Walking an antibody Fv through point mutations against a DUF695 domain-containing protein

The target was a bacterial DUF695 domain-containing protein, and the binder was an antibody Fv with a heavy chain (HC) and a light chain (LC). Binder numbers run sequentially along each chain as shown, not by an antibody scheme.

Target: MSYDLMVFDPAAAPAKRGDFLDWYEQQTEWADDQDYDNPAVCTPPLQAFHADIAAEFPPAEDEDTGTDYTIDRSLIYMSFLDWDKIDDAHGAVSRLAAKHALGFFDVSSDLAEVWLPDKKGGLRIAHSD

Starting design: VH: QVQLQESGAELVRPGASVKLSCKASGYTFRHLYINWVKQRPGQGLEWIGNIDLDDGSTNYNQKFKDKATLTVDKSSNTAYIQLSSPTSEDSAVYYCTRGILSLSYWGQGTTLTVSA VL: DIQLTQSPALMSASPGEKVTMTCSASSSNVNIYWYQQKPRSSPKPWIYLVSNLTSGVPARFSGSGSGTSYSLTISSMEAEDAATYYCQQSKNLLFTFGGGTKLELK

Folding the sequences together gives this model.
């Protein structure tokens, strides 16, 4: 059981809620033969985000601790295995998404909010349940 | 949209077992965690614990582990709180809420009165 | 256990006054959430993750803070803002609430 968060390149994602959720489901049908461990494949803002977040939440070394990173060109999906630290994880991902002007999908949230960069260096809710 | 419907007000005698319900309805994207929060008259809020409606796993505030039992009926998306050996200190409004880190949706509250 | 201490427990303000209430945490770097509760009503989510207003919350509200000190501010008091405000945290999966600040209209 993991606590899941995703950041993404806003330019790659549909704006409307229903289209966004369809896009999310399509993007997260992981291919068996694709390498999802390589930060170099994603866009420069996502690479910078990955460097920052991985310094705070190192990649998982076993099944019970750490963070599993699934990295694709336009998104980084994060599964946090340390349930004691999920509040810290959420705060860090939100802050760093804002820093790098990235979209943030709060996958595990009740409202499943999608946040987009505002023009003030923060995030705003674009849509939710 | 998610709605939380709690059972109606209860008046019980001391020692009589009581079980309150919280039915979740509407669309949900991910796992549904139901929390229970106690508020005595004129007092603040106390978190009792939560339960995952999908697999029934629970977390308890240690203060309430011998007082409250959280259960779920997955087929009806209903969470329950059972209070053992009620006393006047258990007289309160009991809220069910939804959320993992914050409490995003709140039921209307169920008033429990434990009479002398 | 992380204790949240809200100050003041009770305050009043006239329409148009600036209101500030605080939430102090016994441990640093918690994520703080705020709720508004009116009599005979369920608490309502008000401020999410320290500073983000939930849907429908008037722009006169703001939240701030870091470390052990957090605050909720109303830039100009309105009659409808009279309520009790609670802060909350959930670090280590243990939810705790502050004792509340009751804000009355003067």
């Amino acid at each position: 059981m993991s606590y899941d968060l995703m950041v993404f390149d806003p330019a790659a994602a549909p704006a409307k809620r229903g289209d966004f959720l369809d896009w999310y489901e399509q993007q997260t049908e992981w291919a068996d033969d694709q390498d999802y461990d390589n930060p170099a494949v994603c866009t420069p803002p996502l690479q910078a985000f990955h460097a920052d977040i991985a310094a705070e939440f190192p990649p998982a070394e076993d099944e019970d601790t750490g963070t599993d990173y699934t990295i694709d060109r336009s998104l980084i999906y994060m599964s946090f295995l340390d349930w004691d630290k999920i509040d810290d994880a959420h705060g860090a991902v939100s802050r760093l998404a804002a820093k790098h002007a990235l979209g943030f999908f709060d996958v595990s949230s009740d409202l499943a909010e999608v946040w987009l960069p505002d023009k003030k260096g923060g995030l705003r809710i674009a849509h939710s349940d | 949209q998610v709605q939380l419907q709690e059972s109606g007000a209860e008046l019980v005698r001391p020692g009589a077992s009581v079980k309150l319900s919280c039915k979740a309805s509407g669309y949900t994207f991910r796992h549904l965690y139901i929390n229970w929060v106690k508020q005595r008259p004129g007092q603040g809020l106390e978190w009792i614990g939560n339960i995952d409606l999908d697999d029934g796993s629970t977390n308890y505030n240690q203060k309430f582990k011998d007082k409250a039992t959280l259960t779920v009926d997955k087929s009806s998306n209903t969470a329950y709180i059972q209070l053992s050996s009620p006393t006047s200190e258990d007289s309160a409004v009991y809220y069910c809420t939804r959320g993992i880190l914050s409490l995003s949706y709140w039921g209307q509250g169920t008033t429990l009165t434990v009479s002398a | 256990d992380i204790q949240l201490t809200q100050s003041p427990a009770l305050m009043s303000a006239s329409p148009g006054e600036k209101v500030t209430m605080t939430c102090s945490a016994s441990s640093s770097n918690v994520n703080i959430y705020w709720y508004q509760q009116k009599p005979r009503s369920s608490p309502k989510p008000w401020i999410y993750l320290v500073s983000n207003l939930t849907s429908g919350v008037p722009a006169r509200f703001s939240g701030s803070g870091s470390g052990t000190s957090y605050s909720l501010t109303i830039s100009s008091m309105e009659a409808e803002d009279a309520a009790t405000y609670y802060c909350q945290q959930s670090k280590n999966l243990l939810f705790t609430f502050g004792g509340g600040t009751k804000l009355e209209l003067k």

In its modelled pose, the starting design used both chains. In CDR-H1, HC Phe29 sat among the target's Leu21, Tyr24, Phe105 and Ala112, while HC Arg30 formed a salt bridge with target Asp4. In CDR-H3, HC Arg98 paired with target Asp110, and HC Leu101 lay against target Ile86, Asp87 and His90. On the other chain, LC Lys91 formed a salt bridge with target Asp88, and LC Leu93 touched target Trp83 and Ile86.

All structures here, and every verdict on whether a mutation helped, hurt or changed nothing, were computed, not measured. Whether any of these designs really binds is unknown. The baseline is the best design so far, and each mutant was built on it.

1. The first mutant combined HC Leu101Ser (CDR-H3), LC Tyr48Ala (framework) and LC Lys91Leu (CDR-L3). It scored far below the baseline in the prediction, so the baseline stayed put. Before, Leu101 covered target Ile86, Asp87 and His90, Tyr48 hydrogen-bonded to target His90 and Asp106, and Lys91 held target Asp88. The model could not place the replacements reliably. Losing grease, an aromatic ring and a positive charge together probably hurt, but the shares can't be separated.

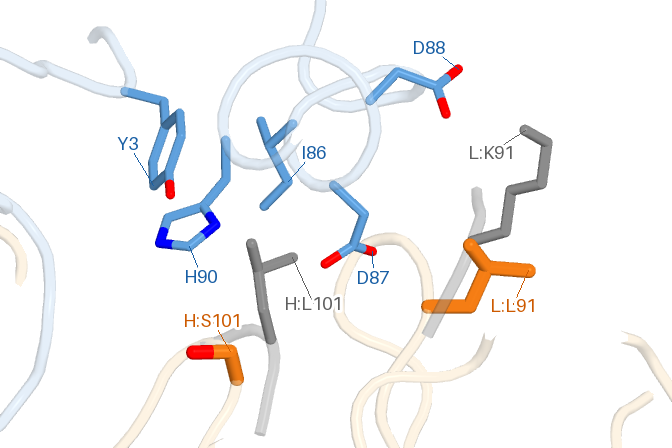
HC Leu101Ser and LC Lys91Leu near target Tyr3, Ile86, Asp87, Asp88 and His90; old side chains gray, new ones orange, target residues blue. In every panel, a dashed line is a polar contact in that particular model; the text counts only contacts that most of the models share.

2. HC Tyr33Phe, in CDR-H1, came out ahead of the baseline in the prediction and was carried forward. Tyr33 had only grazed target Met1 and Trp83; Phe33 settled against Trp83, and neighbouring HC His31 reached Trp83 too. Dropping the hydroxyl probably suited this greasy, aromatic neighbour.

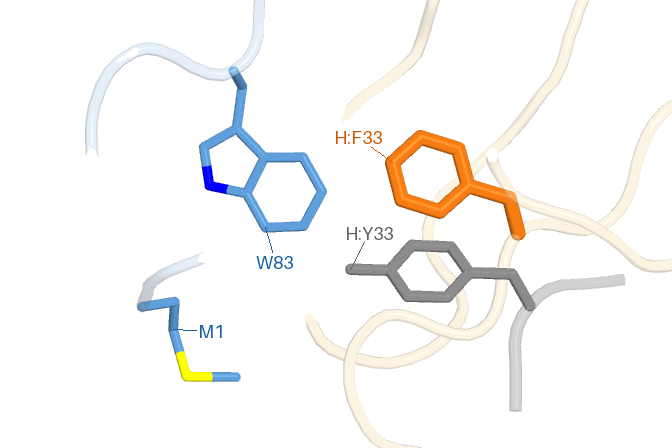
HC Tyr33Phe beside target Met1 and Trp83.

3. HC His31Asn (CDR-H1), HC Gly99Tyr (CDR-H3) and LC Lys91His (CDR-L3) went in together, and the mutant underperformed the baseline in silico by a wide margin. It was dropped. His31 had been touching target Met1 and Trp83, Gly99 had skimmed target Asp110, and Lys91 had bridged to target Asp88. None of the new residues was placed with confidence. Histidine carries positive charge less reliably than lysine, which may have mattered, but nothing here isolates it.

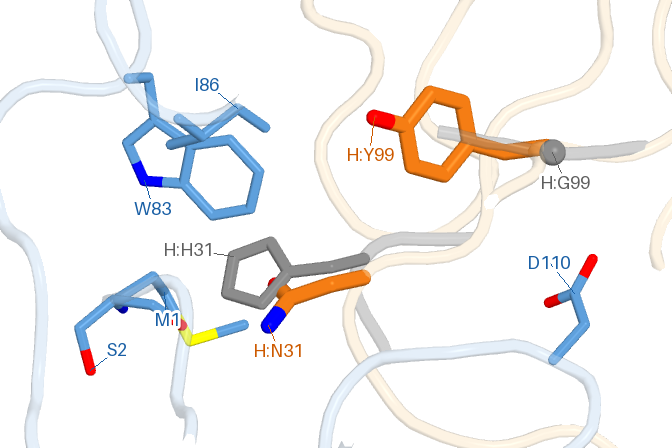
HC His31Asn and Gly99Tyr laid onto the earlier design's pose, with target Met1, Ser2, Trp83, Ile86 and Asp110.

4. With LC Ser90Gln, a single mutation in CDR-L3, the modelled interface deteriorated badly, and the baseline was kept. Both Ser90 and Gln90 made only light contact with target Asp87. LC Lys91 even gained a salt bridge to that aspartate. The contacts don't explain the size of the drop.

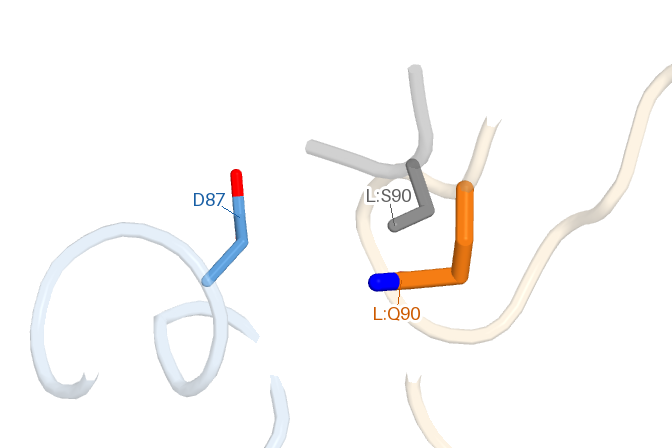
LC Ser90Gln next to target Asp87.

5. HC Arg30Thr, alone in CDR-H1, scored below the baseline in silico and was not kept. In this baseline's pose Arg30 had no lasting contact with the target, and Thr30 merely brushed target Val107 and Ser108. Losing a positive charge near an acidic patch is a plausible reason, though the contacts don't show it directly.

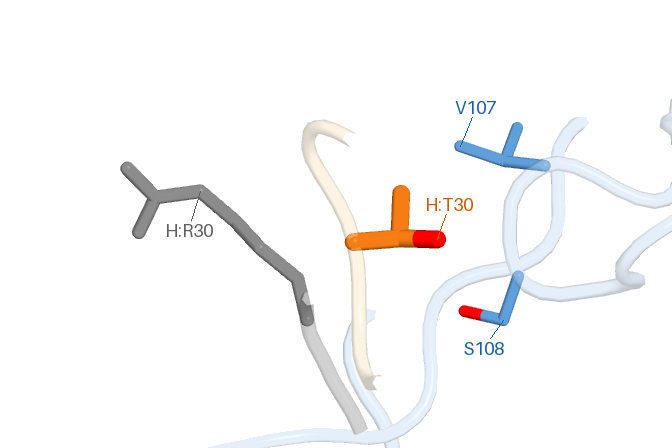
HC Arg30Thr near target Val107 and Ser108.

6. HC Arg30Thr paired with HC His31Asn, both in CDR-H1, also fell behind the baseline in the prediction, which therefore stood. Thr30 now lay against target Ser108 and Ser109, with a hydrogen bond to the backbone of Ser109. Asn31 kept target Met1 but lost the Trp83 contact that His31 had made. Extra polar contacts evidently did not compensate; the smaller, non-aromatic Asn may have been part of the cost.

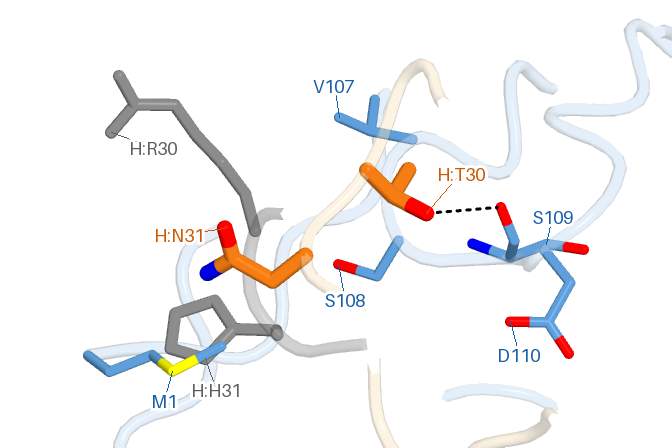
HC Arg30Thr and His31Asn with the old binder laid onto the new pose, near target Met1, Val107, Ser108, Ser109 and Asp110.

7. HC His31Tyr (CDR-H1) together with LC Ser90Ile (CDR-L3) outperformed the baseline in silico, and both mutations were carried forward. Tyr31 kept His31's contacts with target Met1 and Trp83, added Ser108, and hydrogen-bonded to the backbone of Ser2. Ile90 made the same faint contact with target Asp87 as Ser90 had. Tyrosine's larger ring and hydroxyl may account for the added contacts at 31, but the gain can't be assigned to either mutation.

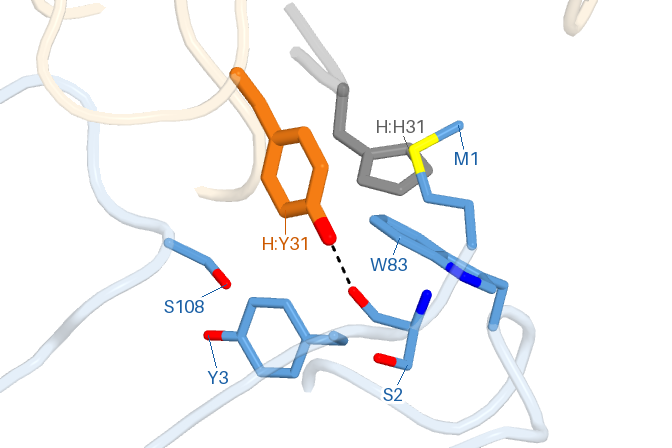
HC His31Tyr among target Met1, Ser2, Tyr3, Trp83 and Ser108.

8. HC Arg30Thr and HC Tyr31Asn, side by side in CDR-H1, made a mutant that scored below the baseline in the prediction, and neither was kept. Arg30 had been bridging to target Asp4 and touching Val107; Thr30 rested on Ser108 instead. Asn31 held on to target Met1 but gave up Trp83, Ser108 and the Ser2 backbone bond. Threonine has no charge to offer Asp4, a likely contributor.

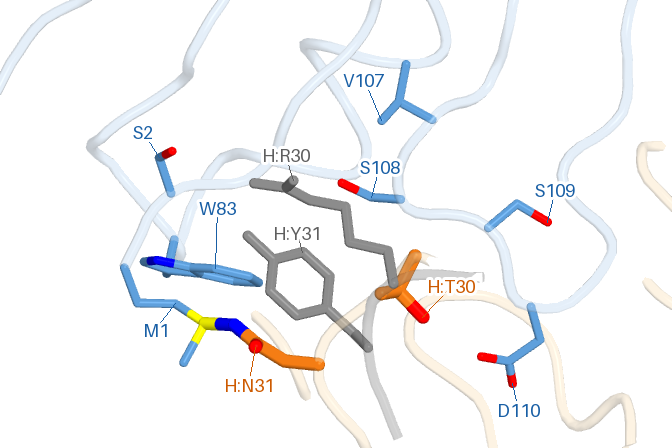
HC Arg30Thr and Tyr31Asn near target Met1, Ser2, Trp83, Val107, Ser108, Ser109 and Asp110.

9. HC Tyr27Arg, at the start of CDR-H1, came out level with the baseline in the prediction, so it was not adopted. Tyr27 had only skimmed target Asp129, and Arg27 found no lasting partner. Its positive charge apparently gained nothing from the nearby aspartate, in keeping with a position at the rim of the interface.

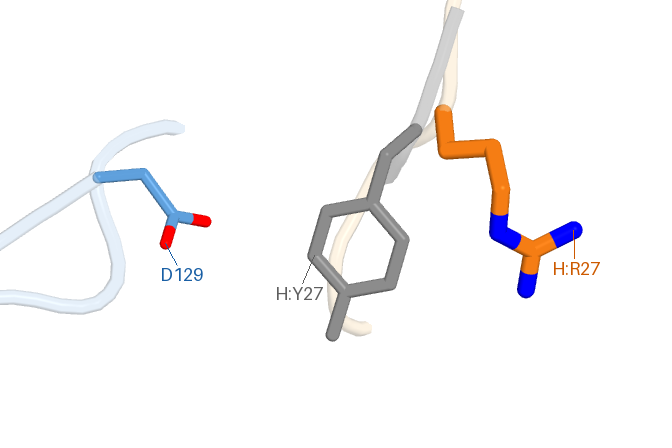
HC Tyr27Arg close to target Asp129.

10. HC Tyr31Asn (CDR-H1), HC Ser104Thr (CDR-H3) and LC Leu93Ala (CDR-L3) were combined, and the modelled interface improved; all three joined the baseline. On paper, contacts shrank at two sites. Asn31 only brushed target Met1 and Ser2, and Ala93 only brushed Trp83 and Asp84, where Leu93 had covered Trp83 and Ile86. Thr104 kept target Leu111 and added Asp110, perhaps helped by its extra methyl group. Which mutation drove the gain is unresolved.

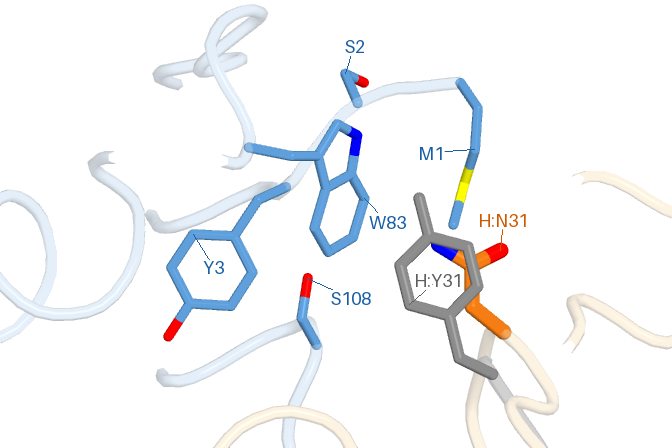
HC Tyr31Asn near target Met1, Ser2, Tyr3, Trp83 and Ser108.

11. HC Arg30Ile (CDR-H1) with LC Leu49Asn (CDR-L2) came out far behind the baseline in the prediction and was discarded. Ile30 still leaned on target Asp4, but Arg30's salt bridge was gone. Asn49 only grazed target His90 and Trp115, where Leu49 had been firmly seated. Swapping charge for grease beside an aspartate, and grease for polarity beside a tryptophan, both look unfavourable, but the two effects weren't separated.

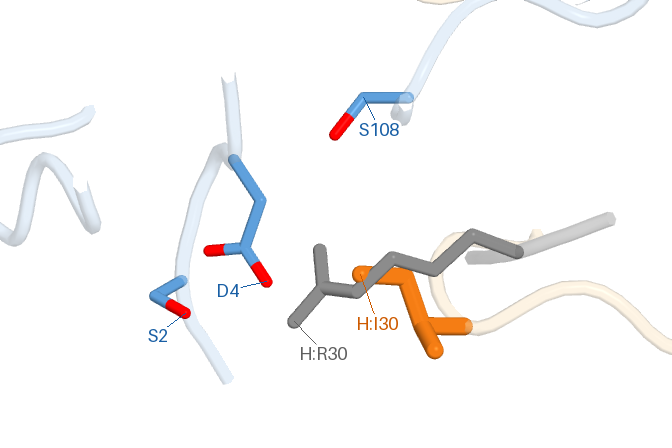
HC Arg30Ile with the old binder laid onto the new pose, near target Ser2, Asp4 and Ser108.

12. LC Ile90Gln, a lone mutation in CDR-L3, underperformed the baseline in silico by a large margin, leaving Ile90 in place. Both side chains had the same light contact with target Ile86 and Asp87, so the contacts don't account for the fall. Glutamine's polarity may simply suit this spot poorly.

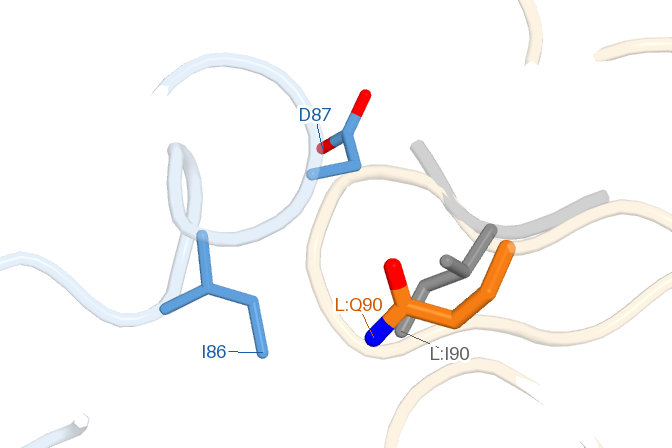
LC Ile90Gln beside target Ile86 and Asp87.

13. HC Phe29Asp (CDR-H1) plus HC Leu101Gly (CDR-H3) scored far below the baseline in silico, and the baseline was retained. Phe29 had been buried against target Leu21, Tyr24, Phe105 and Ala112, and Leu101 against Ile86, Asp87 and His90. Neither replacement could be placed confidently. A charged Asp among greasy residues and a Gly with no side chain would both be expected to cost contact, in unknown proportions.

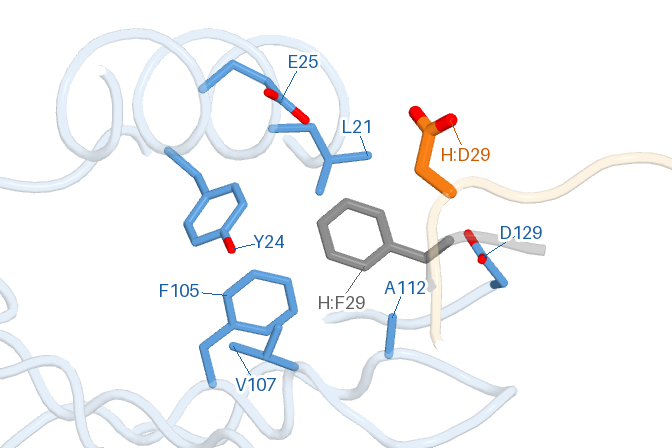
HC Phe29Asp laid onto the earlier design's pose, with target Leu21, Tyr24, Glu25, Phe105, Val107, Ala112 and Asp129.

14. HC Arg30Thr, tested alone on the updated baseline, again came out behind in the prediction and was rejected. Arg30 had bridged to target Asp4 and touched Val107, whereas Thr30 held no lasting contact. The lost charge pairing is the likeliest reason.

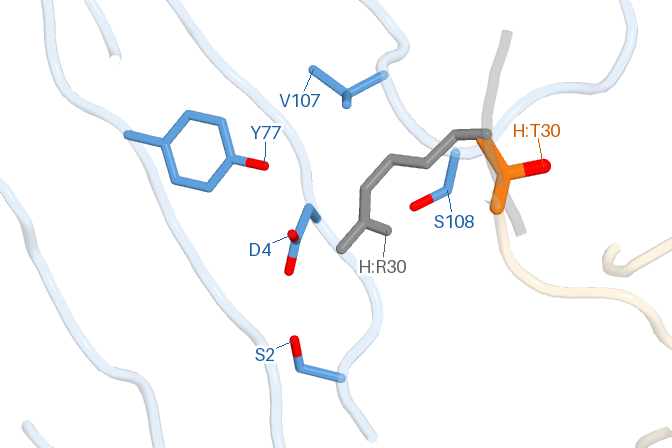
HC Arg30Thr near target Ser2, Asp4, Tyr77, Val107 and Ser108.

15. HC Leu32Ser, in CDR-H1, outperformed the baseline in silico and became the new baseline. Leu32 had no lasting target contact; Ser32 lightly touched target Met1 and Asp110. Next door, HC Arg30 gained a hydrogen bond to target Tyr77, while LC Asn52 lost its contact with Trp115. A small polar residue may fit better than an idle greasy one, but these contacts only partly explain the gain.

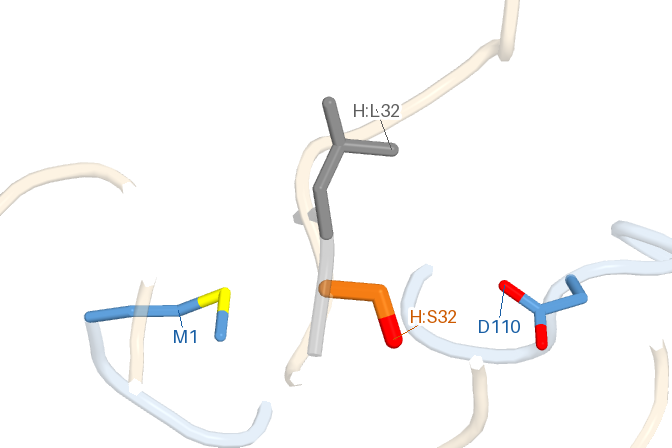
HC Leu32Ser near target Met1 and Asp110.

That last mutant was the best design overall, predicted to be far better than the start. It carried HC His31Asn, Leu32Ser, Tyr33Phe and Ser104Thr, plus LC Ser90Ile and Leu93Ala.

Final design: VH: QVQLQESGAELVRPGASVKLSCKASGYTFRNSFINWVKQRPGQGLEWIGNIDLDDGSTNYNQKFKDKATLTVDKSSNTAYIQLSSPTSEDSAVYYCTRGILSLTYWGQGTTLTVSA VL: DIQLTQSPALMSASPGEKVTMTCSASSSNVNIYWYQQKPRSSPKPWIYLVSNLTSGVPARFSGSGSGTSYSLTISSMEAEDAATYYCQQIKNALFTFGGGTKLELK

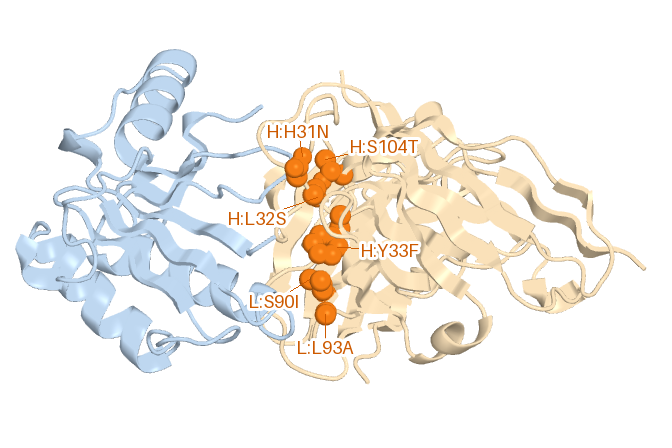
The whole final complex, target pale blue and binder pale orange, with side chains that differ from the start as orange spheres.

What did this target want from a binder? The predictions favored positive charge facing its aspartates. HC Arg30 met Asp4, and replacing it with Thr lost every time, twice as a lone mutation. HC Arg98 met Asp110 and was never varied. LC Lys91 met Asp87 and Asp88; Leu and His there appeared only in combinations that lost heavily, so the case for Lys is suggestive.

They also favored greasy side chains at HC Phe29, against Leu21, Tyr24, Phe105, Val107 and Ala112, and at HC Leu101, against Tyr3, Ile86 and His90. LC Leu49 did a similar job at His90 and Trp115. Polar, charged or missing side chains at these three positions showed up only in heavily losing combinations. HC Phe33, against Met1 and Trp83, was supported by a clean single swap.

Around the edges, HC Ser32 was favored over Leu, and HC Thr104 came in with a winning group. HC position 31 stayed ambiguous: Asn lost in some combinations and won in another. At LC position 90, avoid Gln, which lost heavily as a lone replacement for both Ser and Ile, for reasons the contacts don't reveal.